Variants of an antibody Fv against a Ferrimonas cytoplasmic protein

The target was a cytoplasmic protein from Ferrimonas, or possibly one domain of it: MSDNISQSAPIESIAAYLKQVHGYDQARAWQEAETVVAEFKKMQRLGYIQGWYFDEQGHLDLIPSDDVLHRLGNK

The starting Fv had these heavy and light variable domains: VH: EVQLVQSGAEVKKPGSSVKVSCKASGGDSKDEVISWVRQAPGQGLEWMGGIIPDLEIANYAQKFQGRVTITADESTSTAYMELSSLRSEDTAVYYCARSDIADIHYFDSWGQGTLVTVSS VL: NFMLTQPHSVSESPGKTVTISCTRSSGSISSNFVYWYQQRPGSAPTTVIYRDDQRPSGVPDRFSGSIDSSSNSASLTISGLKTEDEADYYCQSYVGYYQAPVFGGGTKLTVL

Predicted complex (target, then binder):
Amino acid sequence: MSDNISQSAPIESIAAYLKQVHGYDQARAWQEAETVVAEFKKMQRLGYIQGWYFDEQGHLDLIPSDDVLHRLGNK
Amino acid sequence: EVQLVQSGAEVKKPGSSVKVSCKASGGDSKDEVISWVRQAPGQGLEWMGGIIPDLEIANYAQKFQGRVTITADESTSTAYMELSSLRSEDTAVYYCARSDIADIHYFDSWGQGTLVTVSS
Amino acid sequence: NFMLTQPHSVSESPGKTVTISCTRSSGSISSNFVYWYQQRPGSAPTTVIYRDDQRPSGVPDRFSGSIDSSSNSASLTISGLKTEDEADYYCQSYVGYYQAPVFGGGTKLTVL
């Protein structure tokens, strides 16, 4: 399942997304992207997620960890 | 088991802000997620956002992004939802609801609701 | 994103069976879990079905949930209807696990 998971979306892509969606200027978009990435890394260390990505609609989304998926029953 | 008790009803003027509290008691706070769901009179349920209190990580529905702030105080087991720039269409009952992060969409406990009335 | 469509109202006599539908507008109903909530007048919602067909402790076995992939819908079935079942019922689902849930528009059940 997860042996070949792509690397999580880079902070630059998250900053660009925040500029586009929220109209932030570059400095604010970068600051908010740093906060978002720090939060995602914290969730990853605690075993809630295994990464983050942009879906087909361009929305930023989190990938549940295998432990979470097994407890949920594979949906 | 887990009980969620919310702050009392509020009457607000357009343009102001409201902050509703939700105190959790009973149960274990580990892996807990607190969501906020509102219901306008005679209407359905609308998810506004949620928070993982232990991590202080919040997420918001796109519709409310920029107007809603959800915070938590782990030491008092209390979550807060603040909605700014209030309009008459924000008149609703605001609920907090609890889930476990391993089934984040299963709201297994609900607060009693807080009526917020926005009128001139 | 997608919508969950429910009938506005349904009614049935005490002792009979009613089924409330929840139809997903895009994407497969089977891809994500469905949850059902009961809301009596003046009260907070309570969960009656989680993860498609599971009942929380305390919910009678006359409440059941099911999924129909061919109609792209979920159903809440209540057998042996009692007057206390008169309430609004909401279905809920999602697309991304950590994304916002989507609620159906709600169904008013009248027991008459």

The site combined a helical surface, including Met43, Leu46 and Leu72, with strand residues Asp61, Leu62 and Pro64 and loop residues Tyr48 and Lys75. In the starting model, the heavy chain covered Met43 and Tyr48, CDR-L3 lay against the strand, and CDR-L1 and CDR-L2 met Lys75. All structures and outcomes were computed, and none was measured by experiment.

Numbering is sequential along each chain and follows no antibody scheme. Fv residues are marked heavy or light, and unmarked residues belong to the target. Each trial was compared with the parent sequence, meaning the best design up to that point.

1. The light Tyr97Trp variant, changed in CDR-L3, was predicted to bind more strongly than the parent sequence. The tyrosine had rested on Pro64, Val68 and Leu72, whereas the tryptophan lay against Ile49, Leu62 and Pro64 and hydrogen-bonded through its backbone to Asp61. Neighbouring light Tyr98 lost its contacts with Tyr48, Ile49 and Pro64, while hydrogen bonds appeared from heavy Leu55 to Lys42, light Asn32 to Lys75 and light Arg51 to Arg71. The gain may therefore have reflected a wider resettling of the interface. The change was carried forward.

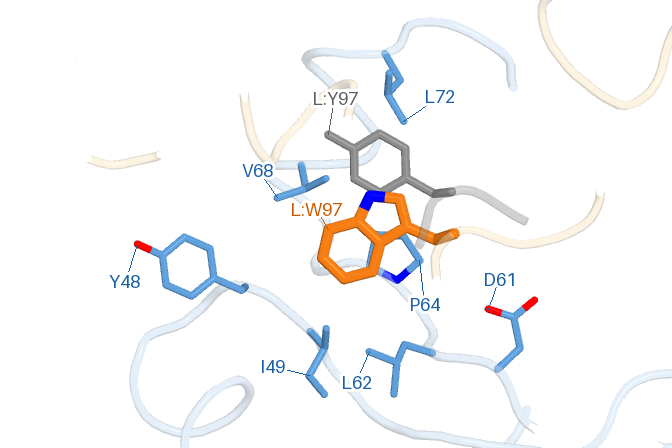
Light Tyr97Trp near Ile49, Asp61, Leu62, Pro64, Val68 and Leu72, with the old side chain gray, the new one orange and target residues blue. These views use one predicted model apiece and draw its polar contacts as dashes; the text goes by what most predictions agree on, which may be fewer bonds.

2. In silico, the affinity of the variant pairing light Asp52Glu with light Gly96Ala declined sharply. In the parent sequence, the CDR-L2 aspartate formed a salt bridge with Lys75, and the CDR-L3 glycine grazed Asp61. The variant could not be placed reliably on the target. A longer acid might have spoiled the bridge geometry, or the added methyl might have strained the loop, but the trial did not separate the two.

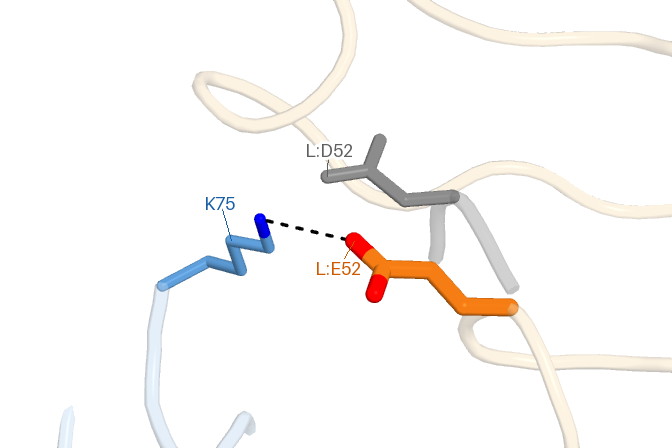
Light Asp52Glu, shown with target Lys75.

3. With light Ser30Ala in CDR-L1, binding was expected to be comparable, and the parent sequence was kept. Serine and alanine made the same hydrogen bond to Lys75 through their main chain, which probably explains why the hydroxyl was dispensable.

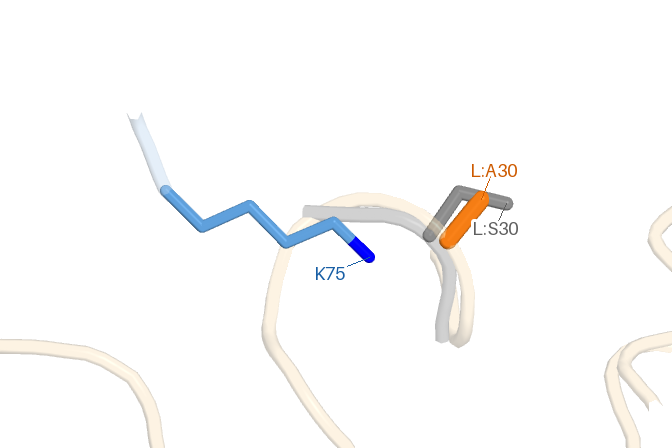
Light Ser30Ala beside target Lys75.

4. When binding was modelled for light Tyr98Asp in CDR-L3, it came out far weaker than for the parent sequence. The tyrosine had nestled against Phe40, Asp61 and Leu62, with its backbone hydrogen-bonded to Asp61. No dependable binding mode emerged for the aspartate. The likely difficulty was that it both removed a ring from a largely hydrophobic patch and brought a negative charge near Asp61.

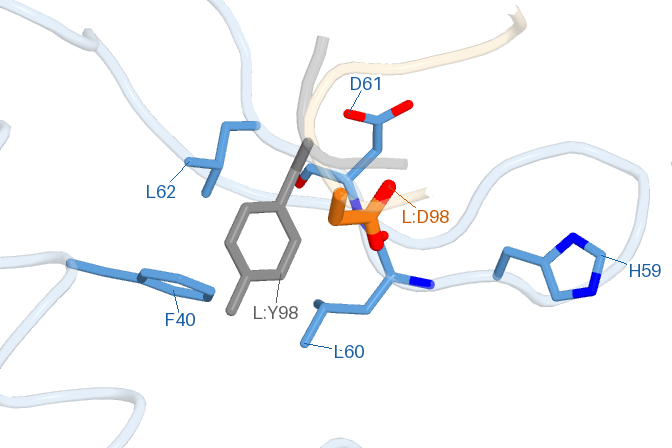
Light Tyr98Asp laid onto the earlier design's pose, with Phe40, His59, Leu60, Asp61 and Leu62.

5. The computed affinity of the light Ser31Asp variant declined relative to the parent sequence. Both residues made only glancing contact with Lys75 from CDR-L1, so the nearby lysine gave the new acid no salt bridge. The contacts did not explain the decline.

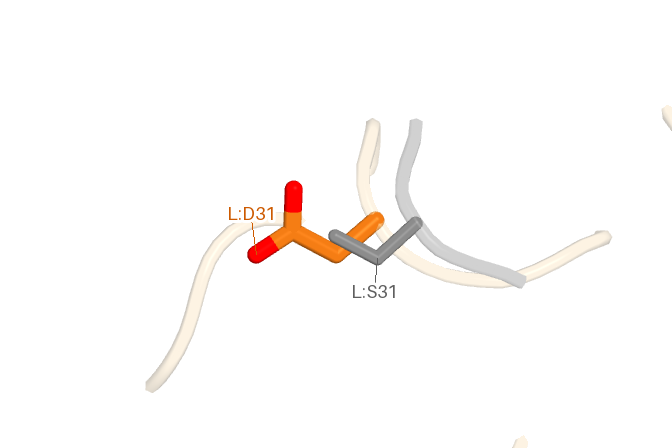
Light Ser31Asp, with no target residue close enough to be drawn.

6. With light Asn32Arg and light Tyr98Trp made together, binding was predicted to be better. In CDR-L1, the arginine leaned on Lys75 in place of the asparagine's backbone hydrogen bond. In CDR-L3, the tryptophan kept the tyrosine's contacts with Phe40, Asp61 and Leu62, including the backbone hydrogen bond, and also reached Met43. Fuller coverage of the hydrophobic patch by the indole is a plausible reason, although neither change was tested alone. Both were carried forward.

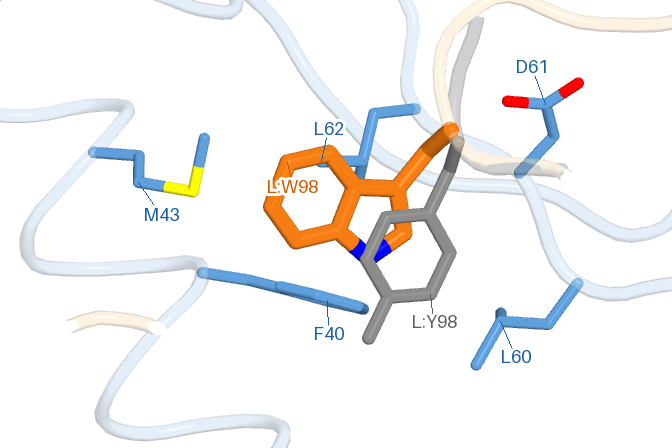
Light Tyr98Trp among Phe40, Met43, Leu60, Asp61 and Leu62.

7. The heavy Leu55Trp variant was predicted to bind far less strongly than the parent sequence. This CDR-H2 leucine had fitted against Leu46 and Tyr48 while its backbone hydrogen-bonded to Lys42. With tryptophan, the position of the Fv became uncertain, suggesting that this part of the surface had too little room for so large a ring.

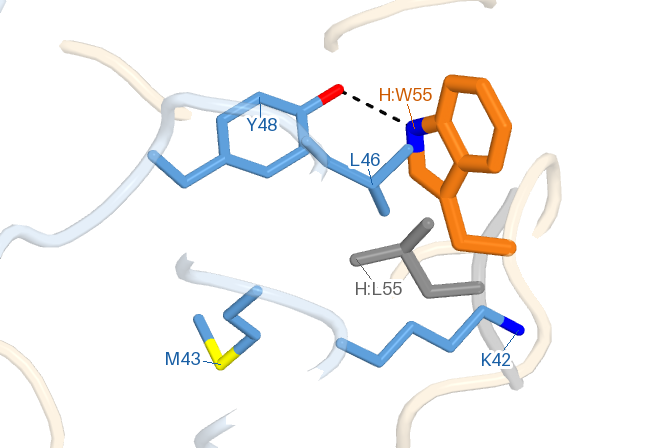
Heavy Leu55Trp with Lys42, Met43, Leu46 and Tyr48.

8. In silico, light Gln99Ser in CDR-L3 lowered affinity relative to the parent sequence. The glutamine had hydrogen-bonded to Asp55 and Asp61 and lain against His59, whereas serine, apparently too short, only brushed Asp61. Elsewhere, heavy Asp31 gained a salt bridge with Arg71, but light Ser30 and light Phe33 let go of Lys75, and light Arg51 lost its bond to the Arg71 backbone.

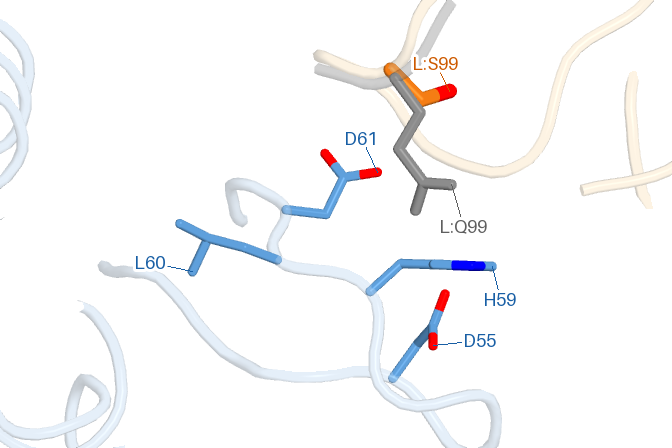
Light Gln99Ser with Asp55, His59, Leu60 and Asp61.

9. With heavy Ala58Asn in CDR-H2, predicted binding was about the same, and the change was not kept. Neither residue made a persistent contact with the target, so the added amide presumably had nothing to contribute to the interface.

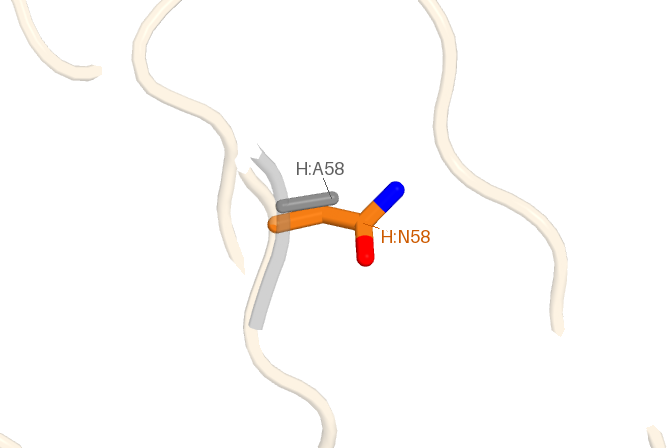
Heavy Ala58Asn, with no target residue near enough to show.

10. Binding was assessed for light Trp97Tyr, which restored the starting residue, and was predicted to be stronger than for the parent sequence. By now the tryptophan touched Met43, Ile49, Leu62 and Pro64 but lacked its backbone hydrogen bond to Asp61. Tyrosine made that bond and kept Leu62 and Pro64, although heavy Leu55 lost its bond to Lys42, and heavy Asp100 and heavy Ala102 parted from Arg71. Set beside trial 1, this suggests that the preferred ring depended on its neighbours, with the smaller one perhaps fitting better next to light Trp98. The change was carried forward.

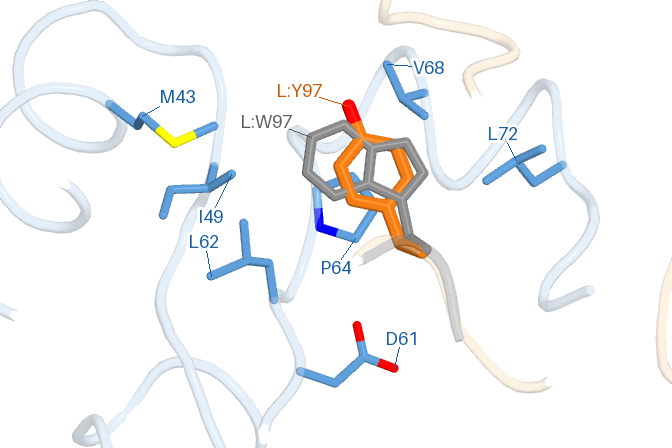
Light Trp97Tyr near Met43, Ile49, Asp61, Leu62 and Pro64.

11. The modelled affinity of the variant combining light Tyr94Met and light Gly96His fell far below that of the parent sequence. These CDR-L3 positions had only skimmed Lys75 and Asp61, respectively, yet the variant gave no trustworthy complex. They may have mattered more for loop shape than for direct contact. As in trial 2, the glycine was replaced alongside another residue, so its share of the loss was unknown.

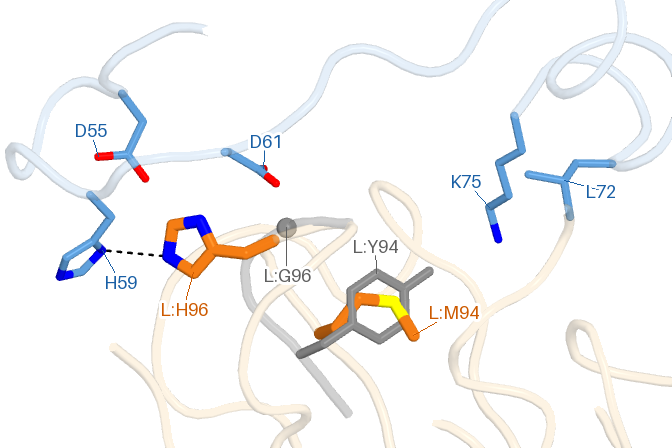
Light Gly96His and light Tyr94Met with Asp55, His59, Asp61, Leu72 and Lys75.

12. With light Gln99Asn, binding was expected to be poorer. The shorter amide hydrogen-bonded to the backbone of Leu60 instead of to Asp55 and Asp61, and light Trp98 no longer pressed against Asp61. Together with the serine result, this suggested that the position needed glutamine's reach as well as its polar end.

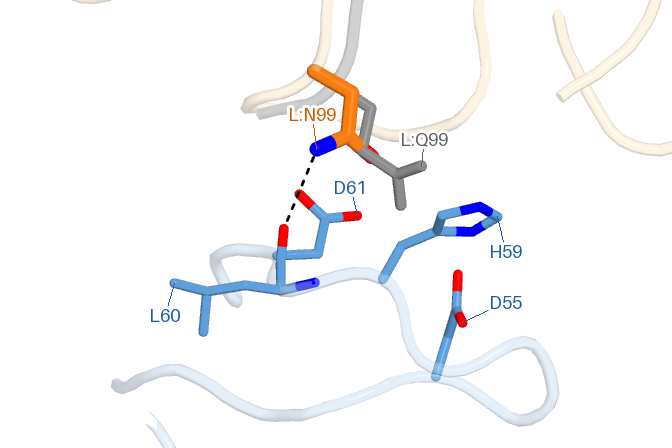
Light Gln99Asn beside Asp55, His59, Leu60 and Asp61.

13. The light Tyr94Ala variant was computed to bind less strongly than the parent sequence. The tyrosine's marginal contact with Lys75 disappeared, and the effects spread further. Light Arg32 came away from Lys75 and light Trp98 from its packing on Asp61, while light Gln99 exchanged its bond to Asp55 for one to the Leu60 backbone. A new salt bridge from heavy Asp31 to Arg71 did not compensate. The ring probably braced the light-chain loops that met the target.

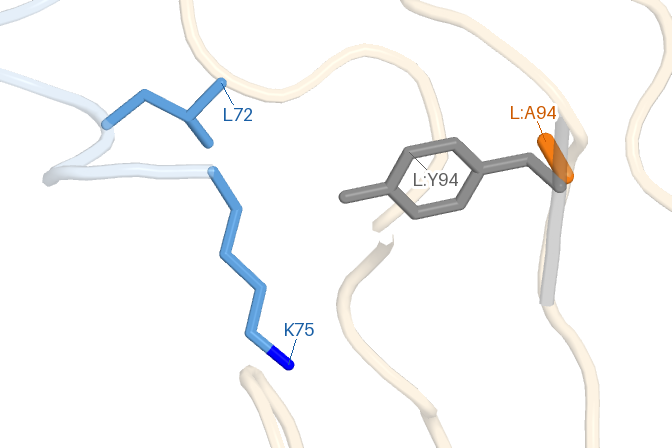
Light Tyr94Ala, shown with Leu72 and Lys75.

14. In silico, light Ser31Gln together with light Tyr97Thr reduced affinity greatly. The serine had sat at the fringe of Asn74 and Lys75, while the tyrosine had covered Leu62 and Pro64 and bonded through its backbone to Asp61. The variant's placement was too uncertain to give new contacts. A small, branched threonine would probably cover that surface poorly, but the glutamine may also have contributed, since changing the same serine was unfavorable in trial 5.

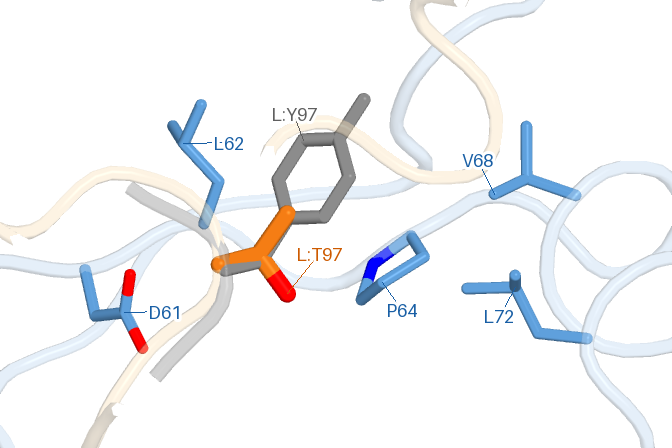
Light Tyr97Thr with Asp61, Leu62, Pro64, Val68 and Leu72.

15. With light Tyr94Glu and light Gln99Glu, binding was predicted to be far poorer. Light Glu94 made no lasting contact, and light Glu99 put a negative charge close to Asp55 and Asp61, where the glutamine had made hydrogen bonds. Light Trp98 lost Phe40 and Met43 and light Arg32 lost Lys75, though heavy Asp103 gained Leu72. Repulsion among the acids was a likely cause, possibly compounded by removal of the tyrosine ring.

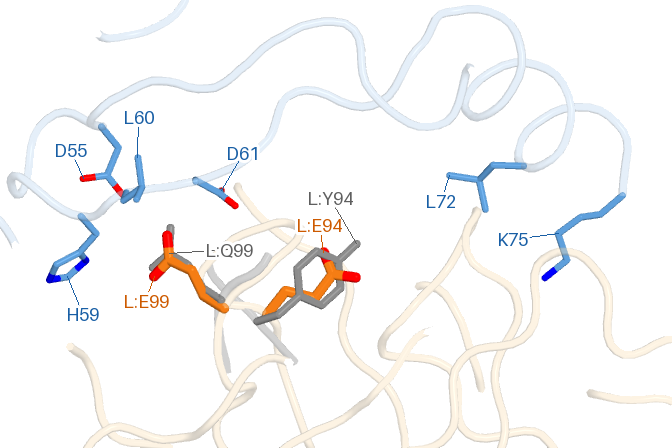
Light Gln99Glu and light Tyr94Glu with Asp55, His59, Asp61, Leu72 and Lys75.

16. The variant carrying heavy Asp28Ser and heavy Pro53Phe was predicted to bind about as strongly as the parent sequence, which was retained. Neither the CDR-H1 position nor the CDR-H2 position engaged the target consistently, before or after. That may be why the loss of a charge and the addition of an aromatic ring were tolerated together.

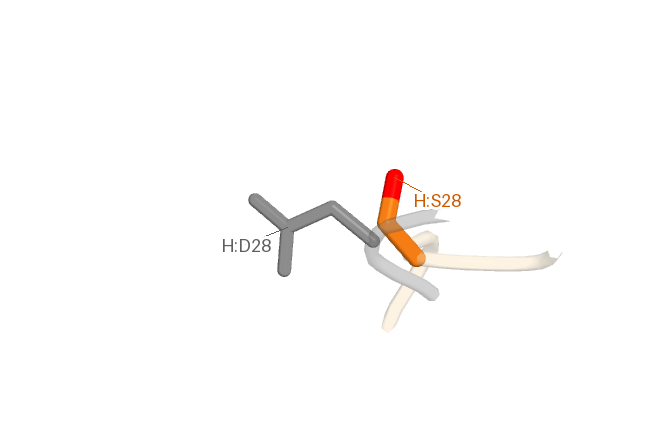
Heavy Asp28Ser, with no target residue within drawing distance.

17. The computed affinity of the heavy Ile52Tyr variant declined steeply relative to the parent sequence. The CDR-H2 isoleucine had sat against Met43, whereas the tyrosine lost that contact and scarcely reached Tyr48. Heavy Gln62 also lost its hydrogen bond to the Val21 backbone, while heavy Ala102 and heavy Asp103 gained contacts with Arg71 and Leu72, respectively. The bulkier side chain may have tilted the heavy domain away from its closer fit.

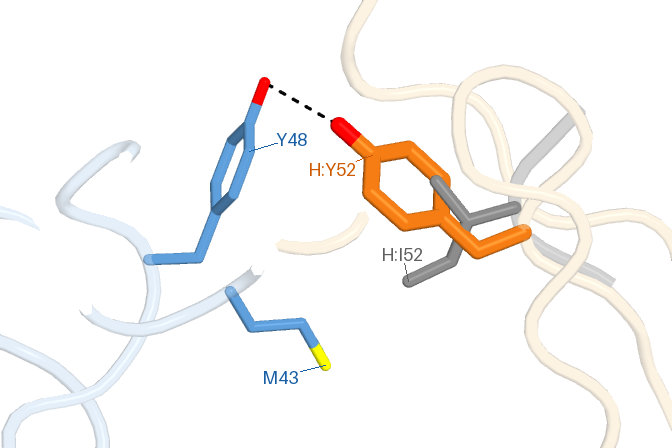
Heavy Ile52Tyr with Met43 and Tyr48.

The best design overall was the one from trial 10: VH: EVQLVQSGAEVKKPGSSVKVSCKASGGDSKDEVISWVRQAPGQGLEWMGGIIPDLEIANYAQKFQGRVTITADESTSTAYMELSSLRSEDTAVYYCARSDIADIHYFDSWGQGTLVTVSS VL: NFMLTQPHSVSESPGKTVTISCTRSSGSISSRFVYWYQQRPGSAPTTVIYRDDQRPSGVPDRFSGSIDSSSNSASLTISGLKTEDEADYYCQSYVGYWQAPVFGGGTKLTVL

It differed from the start only by light Asn32Arg and light Tyr98Trp, and its predicted binding was far better, with a confidently modelled interface.

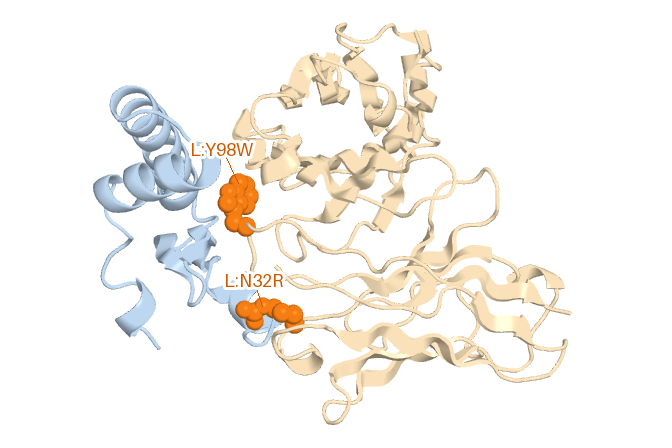
The whole final complex, with the target pale blue, the Fv pale orange and the side chains that differ from the start as orange spheres.

Against this target, the predictions favored a CDR-L3 with adjacent aromatic residues whose backbones hydrogen-bonded to Asp61. Light Trp98 covered Phe40, Met43 and Leu62, and beside it light Tyr97, on Leu62 and Pro64, was preferred to another tryptophan. Light Gln99 supplied a neutral amide long enough to reach Asp55 and Asp61. On the heavy chain, aliphatic side chains suited the surface around Met43 and Tyr48, which was met by heavy Ile52, heavy Leu55, heavy Ile57 and heavy Ile101. Light Arg32, light Phe33 and the salt-bridging light Asp52 surrounded Lys75, though none was tested alone.

The predictions disfavored acids at light positions 31 and 98, a shorter or probably an acidic side chain at light position 99, and large aromatics at heavy positions 52 and 55. They also favored keeping light Tyr94 and, less certainly, light Gly96, which hardly met the target but may have held CDR-L3 in shape.